User: What is the target, and where does this 73-residue minibinder sit on it?

Target sequence: MTSVSIQIEVSSTFPADKVFKVFSDFDNVAPKVNPAVFKSIETVEGNGGVGTIKIFTFGDAVPFTSGKYKVDAIDTSNFSYNYSFFEGDCLMGILDSINHHIKVVPTDGGSIFKQTVIYNCKGSDKPSEDILKAEKEIYEKTYKAIEAHGAAHPDTY

Starting binder: MNPERVTRELGREIERIVRDPYYLEHGRALIREAERNAGDERAFRRSVRKIEKFLPKAARYEARVAAAERAAQ

Backbone model:
Amino acid sequence: MTSVSIQIEVSSTFPADKVFKVFSDFDNVAPKVNPAVFKSIETVEGNGGVGTIKIFTFGDAVPFTSGKYKVDAIDTSNFSYNYSFFEGDCLMGILDSINHHIKVVPTDGGSIFKQTVIYNCKGSDKPSEDILKAEKEIYEKTYKAIEAHGAAHPDTY
Amino acid sequence: MNPERVTRELGREIERIVRDPYYLEHGRALIREAERNAGDERAFRRSVRKIEKFLPKAARYEARVAAAERAAQ
Repeated sequence: MTSVSIQIEVSSTFPADKVFKVFSDFDNVAPKVNPAVFKSIETVEGNGGVGTIKIFTFGDAVPFTSGKYKVDAIDTSNFSYNYSFFEGDCLMGILDSINHHIKVVPTDGGSIFKQTVIYNCKGSDKPSEDILKAEKEIYEKTYKAIEAHGAAHPDTY
Repeated sequence: MNPERVTRELGREIERIVRDPYYLEHGRALIREAERNAGDERAFRRSVRKIEKFLPKAARYEARVAAAERAAQ
């Protein structure tokens, strides 16, 4: 069994609790700010807590159509949120799952948003370096768009 | 039908239409799936259907990018 990963780190002037609050509203915010990637996100089982299953419908900026993911862990006190895709063409026919680990770390000047994405391969085939680079750029752009949304809505977040 | 010929023709079409690296790598992965399934008629037909759904999505994306580049200058 083989896995590969990418990591994203983005500095923010916003406190970690604000960044985490906006990101916790991802289902509503992501389709508004980046519909080219996030066409819709719908809950199919659960209430948003651990074990919740959602269907992610992709937009035209990515070659995939859809995926199902499950909420694996939430730790609000430490600003962490983990989820995993386990079904869909986003698995590229070569992956068993894709794990996402998100954590927001407080700093003196604000916070650091950290996201680790782990691609768990069925066999020896793995996503190419070009795919990993494209995915990293998408996640970085997505974070910045969500942060900007939070900044534009201070009464909500 | 000849799976090798069909798969080769679809691969050429992907390489002709798709410029975006992300789309291109996915299209190539779908071709490899069809190649793996060449000996199983049902699995091969499913693989071909995935490519046939992929192509118009990739073509629409390429057209949108080209239009945006023209509008920018």

Reply: The target is a Bet v I/major latex protein domain-containing protein. The site centers on its loop from Gly59 to Phe64, together with a helix bearing Ile131, Ala134, Glu135 and Ile138. The binder faces it with its second and third helices. All structures and binding effects here are computed, not measured, and may be mistaken.

User: The starting design is our baseline. What does Tyr23→Ser do in the binder's second helix?

Reply: It ranks lower. Tyrosine lies against target Val62 and Pro63 and hydrogen-bonds to the backbone of Asp60 and Val62. Serine is probably too short to do either, and no reliable pose emerges.

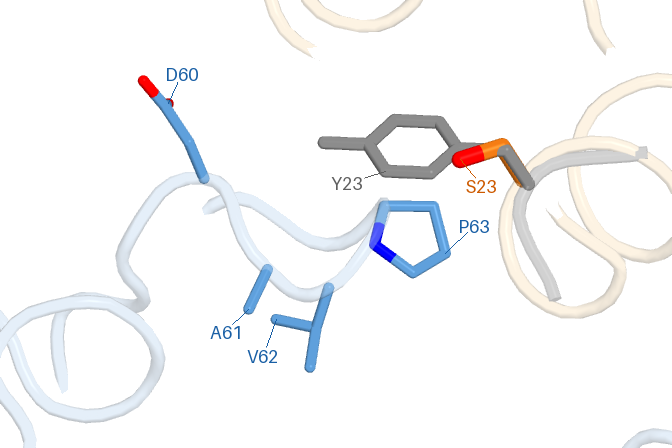
Tyr23→Ser overlaid on the baseline pose near target Asp60 to Pro63, with the old side chain gray, the new one orange and target residues blue. Each close-up shows one of several predicted models, with close polar atoms joined by dashes; the text follows the consensus of the predictions, so the two can differ.

User: And Ala29→Lys, along the same helix?

Reply: The calculation disfavors it. Alanine only grazes target Met92, and with lysine the binder's placement becomes uncertain. A long, charged side chain may fit poorly beside that nonpolar residue.

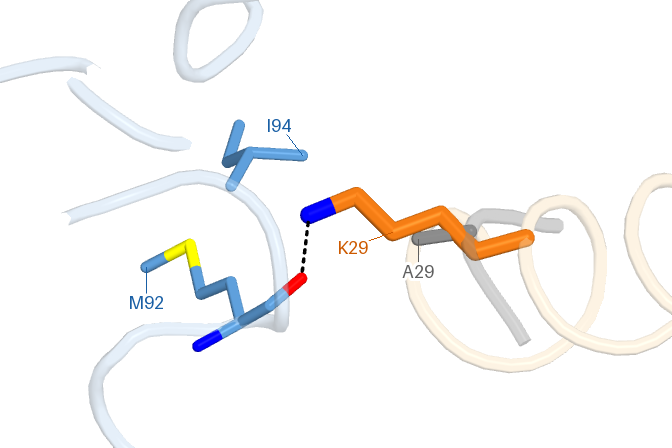
Ala29→Lys beside target Met92 and Ile94.

User: What about Tyr22→Arg?

Reply: It scores below the baseline. Tyrosine bridges the target's loop (Val62 to Phe64) and helix (Ile131, Ala134, Ile138), and hydrogen-bonds to Glu135. Arginine yields no dependable pose, perhaps because its charge suits this largely nonpolar patch badly.

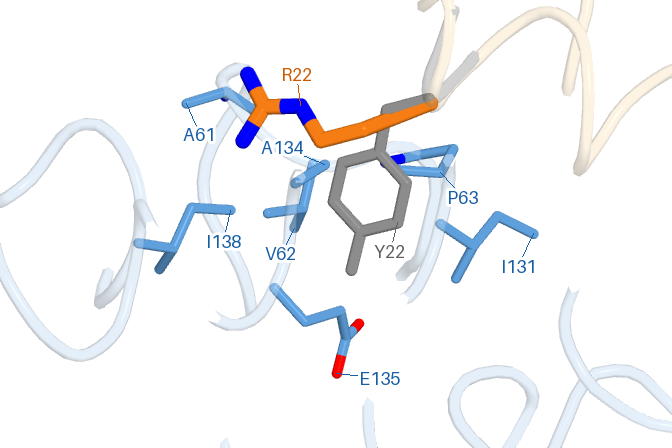
Tyr22→Arg overlaid on the baseline pose near target Pro63, Ile131 and Glu135.

User: How does Tyr23→Thr fare?

Reply: It is a poorer predicted binder, with no settled pose. Threonine keeps a hydroxyl, but presumably lacks the ring's reach and its surface against target Val62 and Pro63.

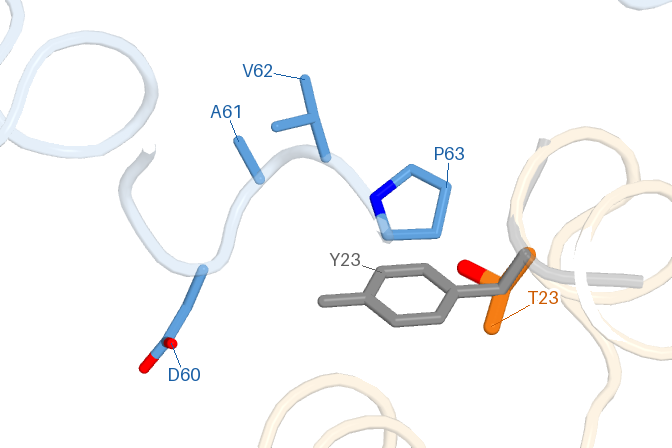
Tyr23→Thr overlaid on the baseline pose near target Asp60 to Pro63.

User: And Tyr23→Glu?

Reply: That is computed to be unfavorable, and the docking is again uncertain. Glutamate gives up the aromatic surface and would probably bring negative charge near target Asp60.

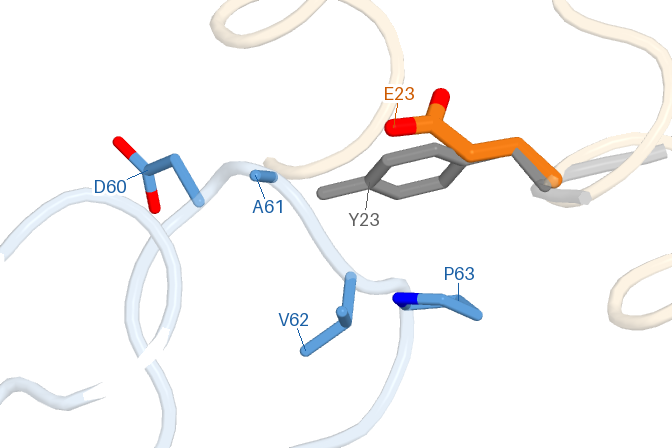
Tyr23→Glu overlaid on the baseline pose near target Asp60 to Pro63.

User: In the binder's third helix, what does Lys57→Asp do?

Reply: It ranks lower. Lysine hydrogen-bonds to the backbone of target Gly59 and Val62, forms a salt bridge with Asp60 and rests on Pro63. Aspartate, short and oppositely charged, cannot donate those bonds, which may be why no clear pose is found.

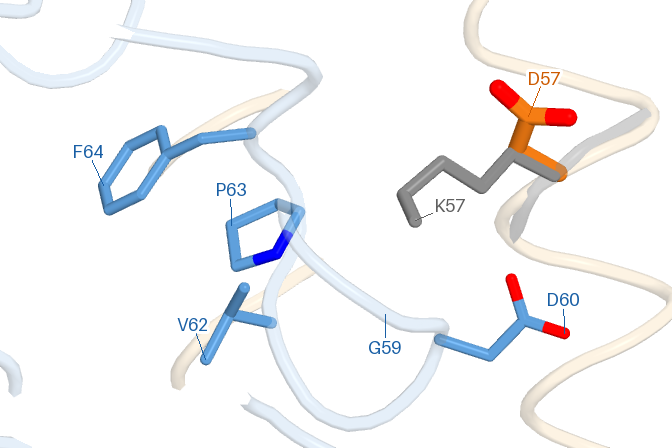
Lys57→Asp overlaid on the baseline pose near target Gly59, Asp60 and Val62.

User: What about Lys57→Met?

Reply: It is disfavored by the calculation. Methionine has a similar shape but no ammonium group to offer the target's backbone carbonyls. Its placement is unreliable, suggesting that length alone is insufficient.

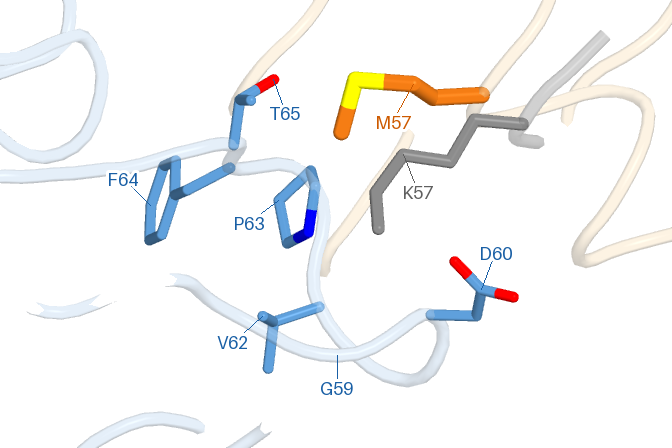
Lys57→Met beside target Gly59, Asp60 and Val62 to Thr65.

User: And Lys57→Leu?

Reply: This scores below the baseline, without a trustworthy pose. Leucine could in principle lie against target Pro63, but it cannot replace lysine's polar bonds. The baseline remains the starting design.

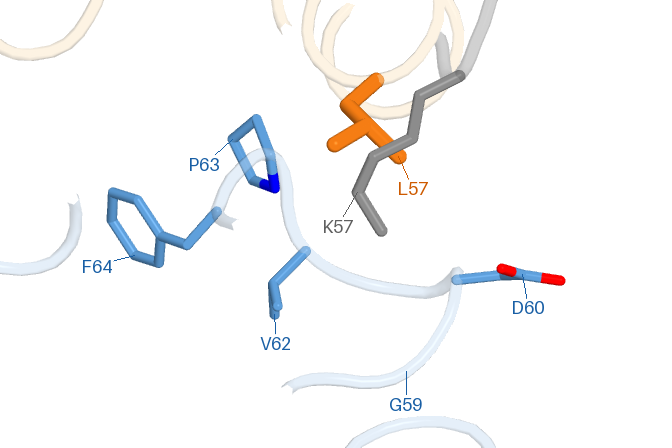
Lys57→Leu beside target Gly59, Asp60 and Val62 to Phe64.

User: What happens with Tyr23→Trp?

Reply: It ranks far higher and becomes the baseline. Tyrosine's backbone hydrogen bonds disappear, but the larger ring covers target Asp60 and Ala61 as well as Val62 and Pro63. Binder Lys57 gains a hydrogen bond to the backbone of target Phe64, and binder Arg64 gains one to that of target Asp60. Binder Tyr22 and Tyr61 lose contact with target Phe64 and Asp60, respectively. Given the serine, threonine and glutamate results, broad aromatic surface seems to matter more here than a hydroxyl.

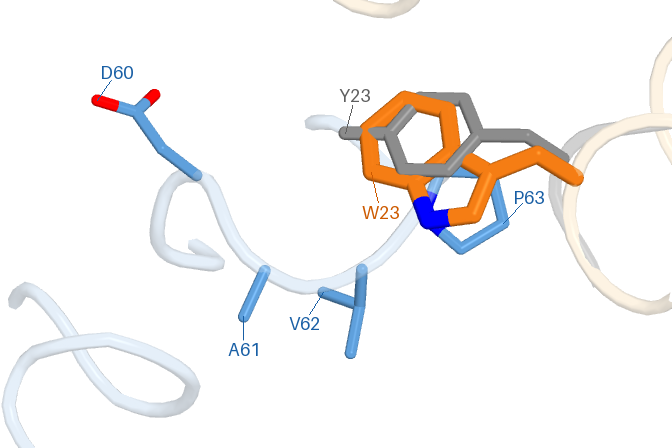
Tyr23→Trp beside target Asp60, Ala61, Val62 and Pro63.

User: With Trp23 in place, what does Tyr22→Asn do?

Reply: It ranks about level, so Tyr22 stays. Asparagine touches only target Asp130 and Ile131, giving up the Glu135 hydrogen bond and much of the packing. Meanwhile, binder Glu25 gains hydrogen bonds to target Ser128, and binder His26 bonds to target Asp89. These may offset the loss.

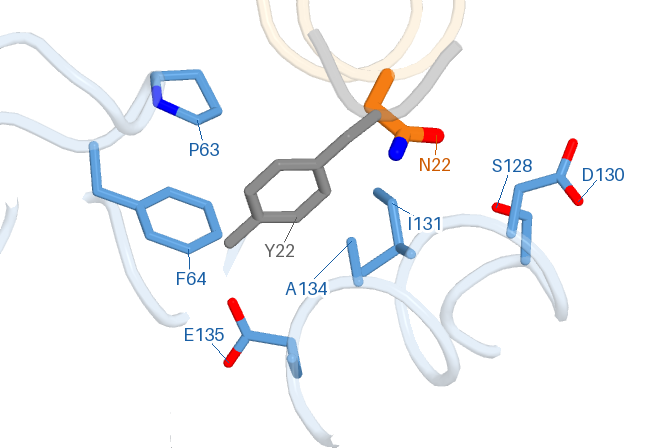
Tyr22→Asn near target Pro63, Asp130, Ile131 and Glu135.

User: How about Lys57→Asn?

Reply: It is a much poorer predicted binder, with no convincing pose. In this baseline, lysine bonds to the backbone of target Gly59, Val62 and Phe64. Asparagine can donate hydrogen bonds, but is uncharged and probably too short to span that loop.

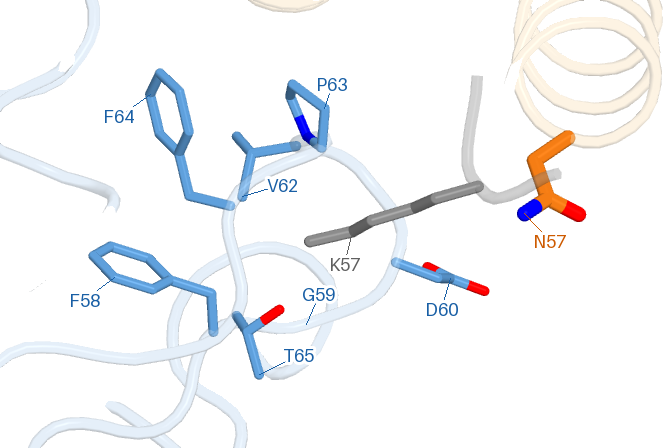
Lys57→Asn beside the target stretch from Phe58 to Thr65.

User: What does Glu25→Arg do in the second helix?

Reply: The calculation strongly disfavors it. Glutamate lies against target Ser128 and Ile131, close to the like-charged Asp130. Arginine keeps that packing and removes the apparent repulsion. Binder Tyr22 also regains target Phe64, and binder Arg60 forms a salt bridge with target Asp60. The contacts do not explain the drop.

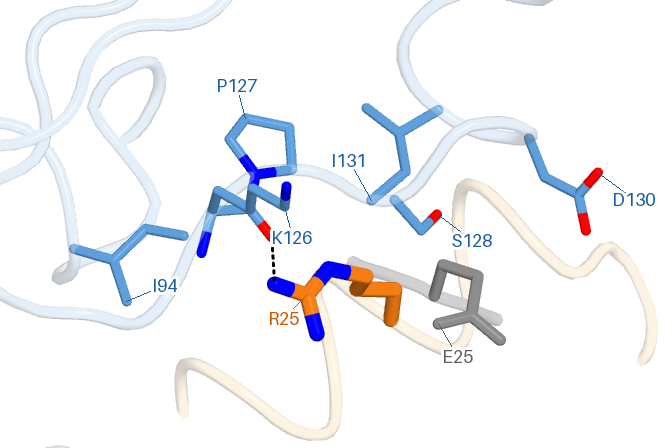
Glu25→Arg near target Ser128, Asp130 and Ile131.

User: And Lys57→Met, now alongside Trp23?

Reply: It scores far below the baseline, and its position on the target is unresolved. Tryptophan apparently cannot make up for losing lysine's bonds to the loop backbone.

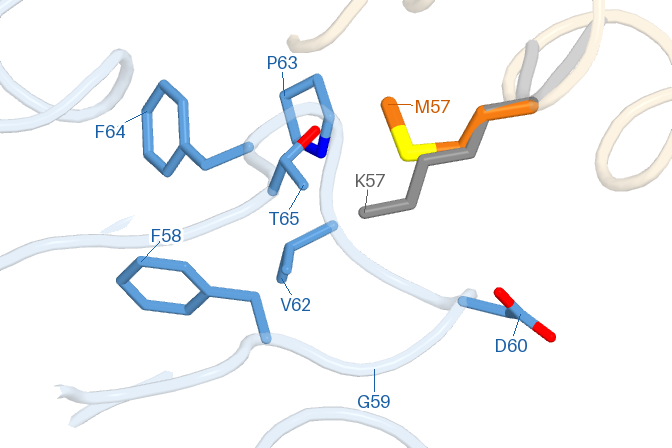
Lys57→Met overlaid on the baseline pose near target Gly59, Val62 and Phe64.

User: What about His26→Phe, in the second helix?

Reply: It is computed to be favorable, and Phe26 joins the baseline. Histidine contacts target Pro63 and Phe64, while phenylalanine keeps both and reaches Met92. A nonpolar ring plausibly suits this hydrophobic cluster better. Binder Arg32 also gains a salt bridge with target Asp125, and binder Glu33 meets target Gly93, although Trp23 loses touch with target Asp60.

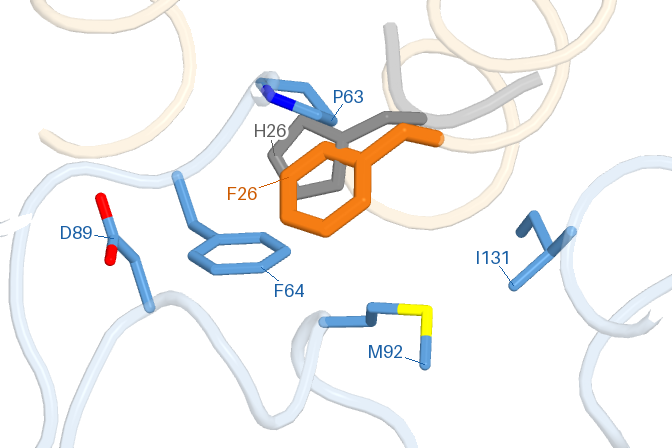
His26→Phe near target Pro63, Phe64 and Met92.

User: How does Phe54→Ser fare in the third helix?

Reply: It ranks far lower, with no reliable pose. Phenylalanine rests against target Pro63, as binder Trp23 and Phe26 do. Serine probably leaves a gap in that aromatic cover, and might also loosen the binder's own helix packing.

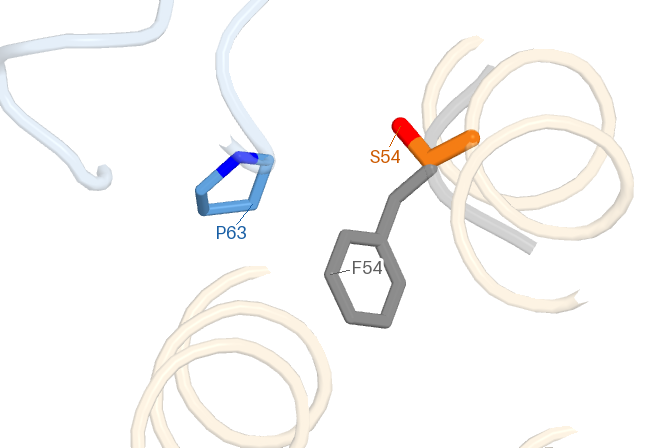
Phe54→Ser beside target Pro63.

User: And Lys57→Ala?

Reply: It is computed to be highly unfavorable, and the docking is uncertain. Alanine can supply neither the bonds to the target's loop backbone nor lysine's contact with Asp60 and Thr65. Every replacement tried here lacks a long side chain with a positive tip, which is the likely common cause.

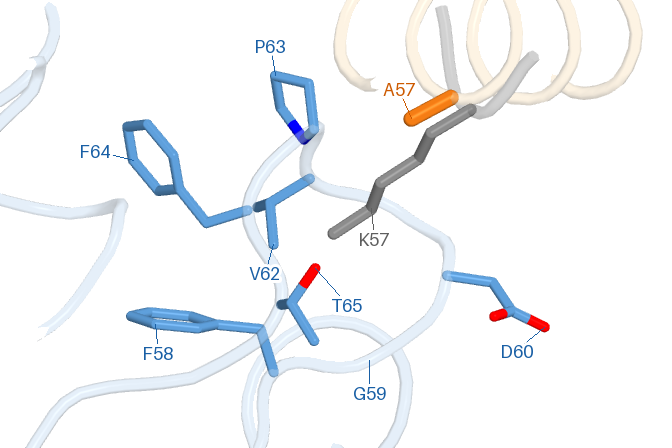
Lys57→Ala beside the target stretch from Phe58 to Thr65.

User: What does Tyr61→His do, a turn further along?

Reply: It is a better predicted binder and is carried forward. Tyrosine only brushes target Asp60 and Ala61, and histidine makes no consistent contact. Elsewhere, binder Trp23 trades target Ala61 for Asp60, binder Ala29 meets target Ile94, and binder Arg60 forms a salt bridge with target Asp60. The benefit seems indirect, perhaps because a smaller ring lets its neighbors settle.

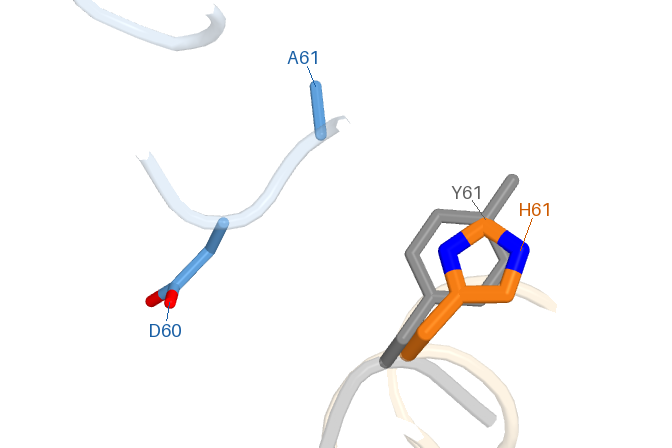
Tyr61→His near target Asp60 and Ala61.

User: What about Tyr22→Phe?

Reply: It scores far below the baseline. The ring still contacts target Pro63, Ile131 and Ala134 and adds Phe64, but loses Ile138 and the Glu135 hydrogen bond. Binder Ala29 and Leu30 part from target Ile94 and Met92, despite new bonds from binder Glu25 to target Ser128. The missing hydroxyl may contribute, but asparagine also lost the Glu135 bond and held level on an earlier baseline, so that explanation is incomplete.

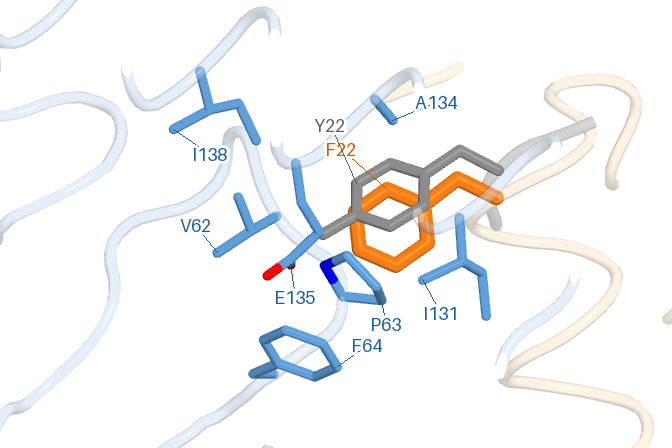
Tyr22→Phe near target Pro63, Ile131, Glu135 and Ile138.

User: And Leu30→Gln, in the second helix?

Reply: The calculation is essentially neutral, so Leu30 stays. Leucine lies against target Met92, whereas glutamine just skims Met92 and Asp89. Binder Trp23 regains target Ala61, while binder Arg60 and Arg64 lose their salt bridges to target Asp60. Neither those bridges nor the leucine contact appears decisive.

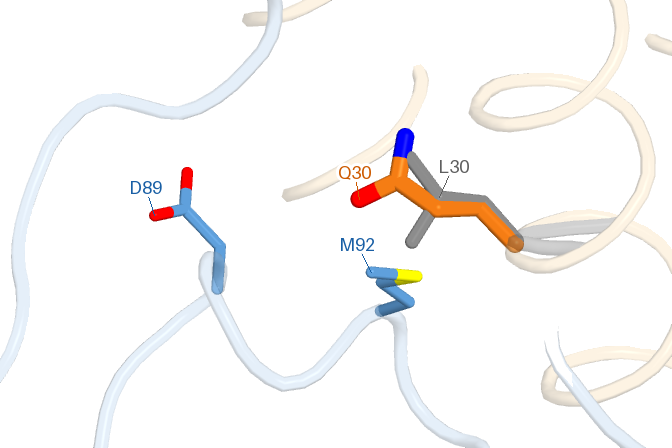
Leu30→Gln near target Asp89 and Met92.

User: Which design ranks highest overall?

Reply: The one carrying Tyr23→Trp, His26→Phe and Tyr61→His. It ranks far above the start, and its interface is predicted with confidence.

Final binder: MNPERVTRELGREIERIVRDPYWLEFGRALIREAERNAGDERAFRRSVRKIEKFLPKAARHEARVAAAERAAQ

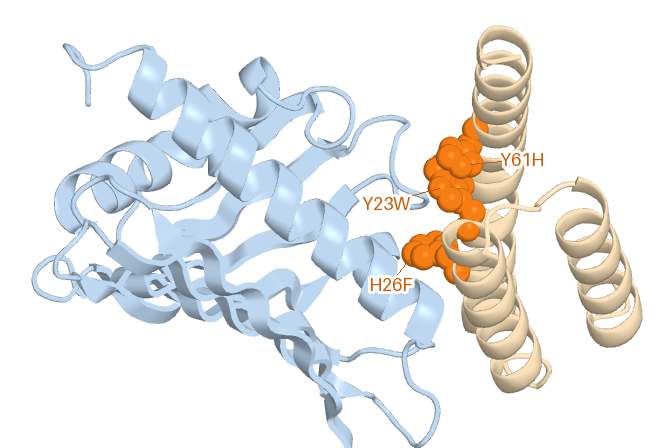
The final complex, with the target pale blue, the binder pale orange and the mutated side chains as orange spheres.

User: So what does this target want from a binder?

Reply: The predictions favor aromatic cover around target Pro63: a broad tryptophan at binder position 23, and phenylalanines at 26 and 54, with Phe26 also reaching target Met92. They favor lysine at binder position 57, bonding to the backbone of target Gly59, Val62 and Phe64. Binder Tyr22 links that loop to the target's helix at Ile131 and Glu135, although asparagine is a comparable predicted option.

Around this core, binder Arg32 and Arg36 pair with target Asp125, and binder Arg60 and Arg64 with target Asp60, though none is tested by mutation. Binder position 61 does better with histidine than tyrosine, and position 30 tolerates glutamine.

On the binder, the predictions argue against replacing Lys57, small or acidic residues at 23, serine at 54, arginine or phenylalanine at 22, and lysine at 29. They also disfavor arginine at 25, even though the nearby target Asp130 makes that charge swap look attractive.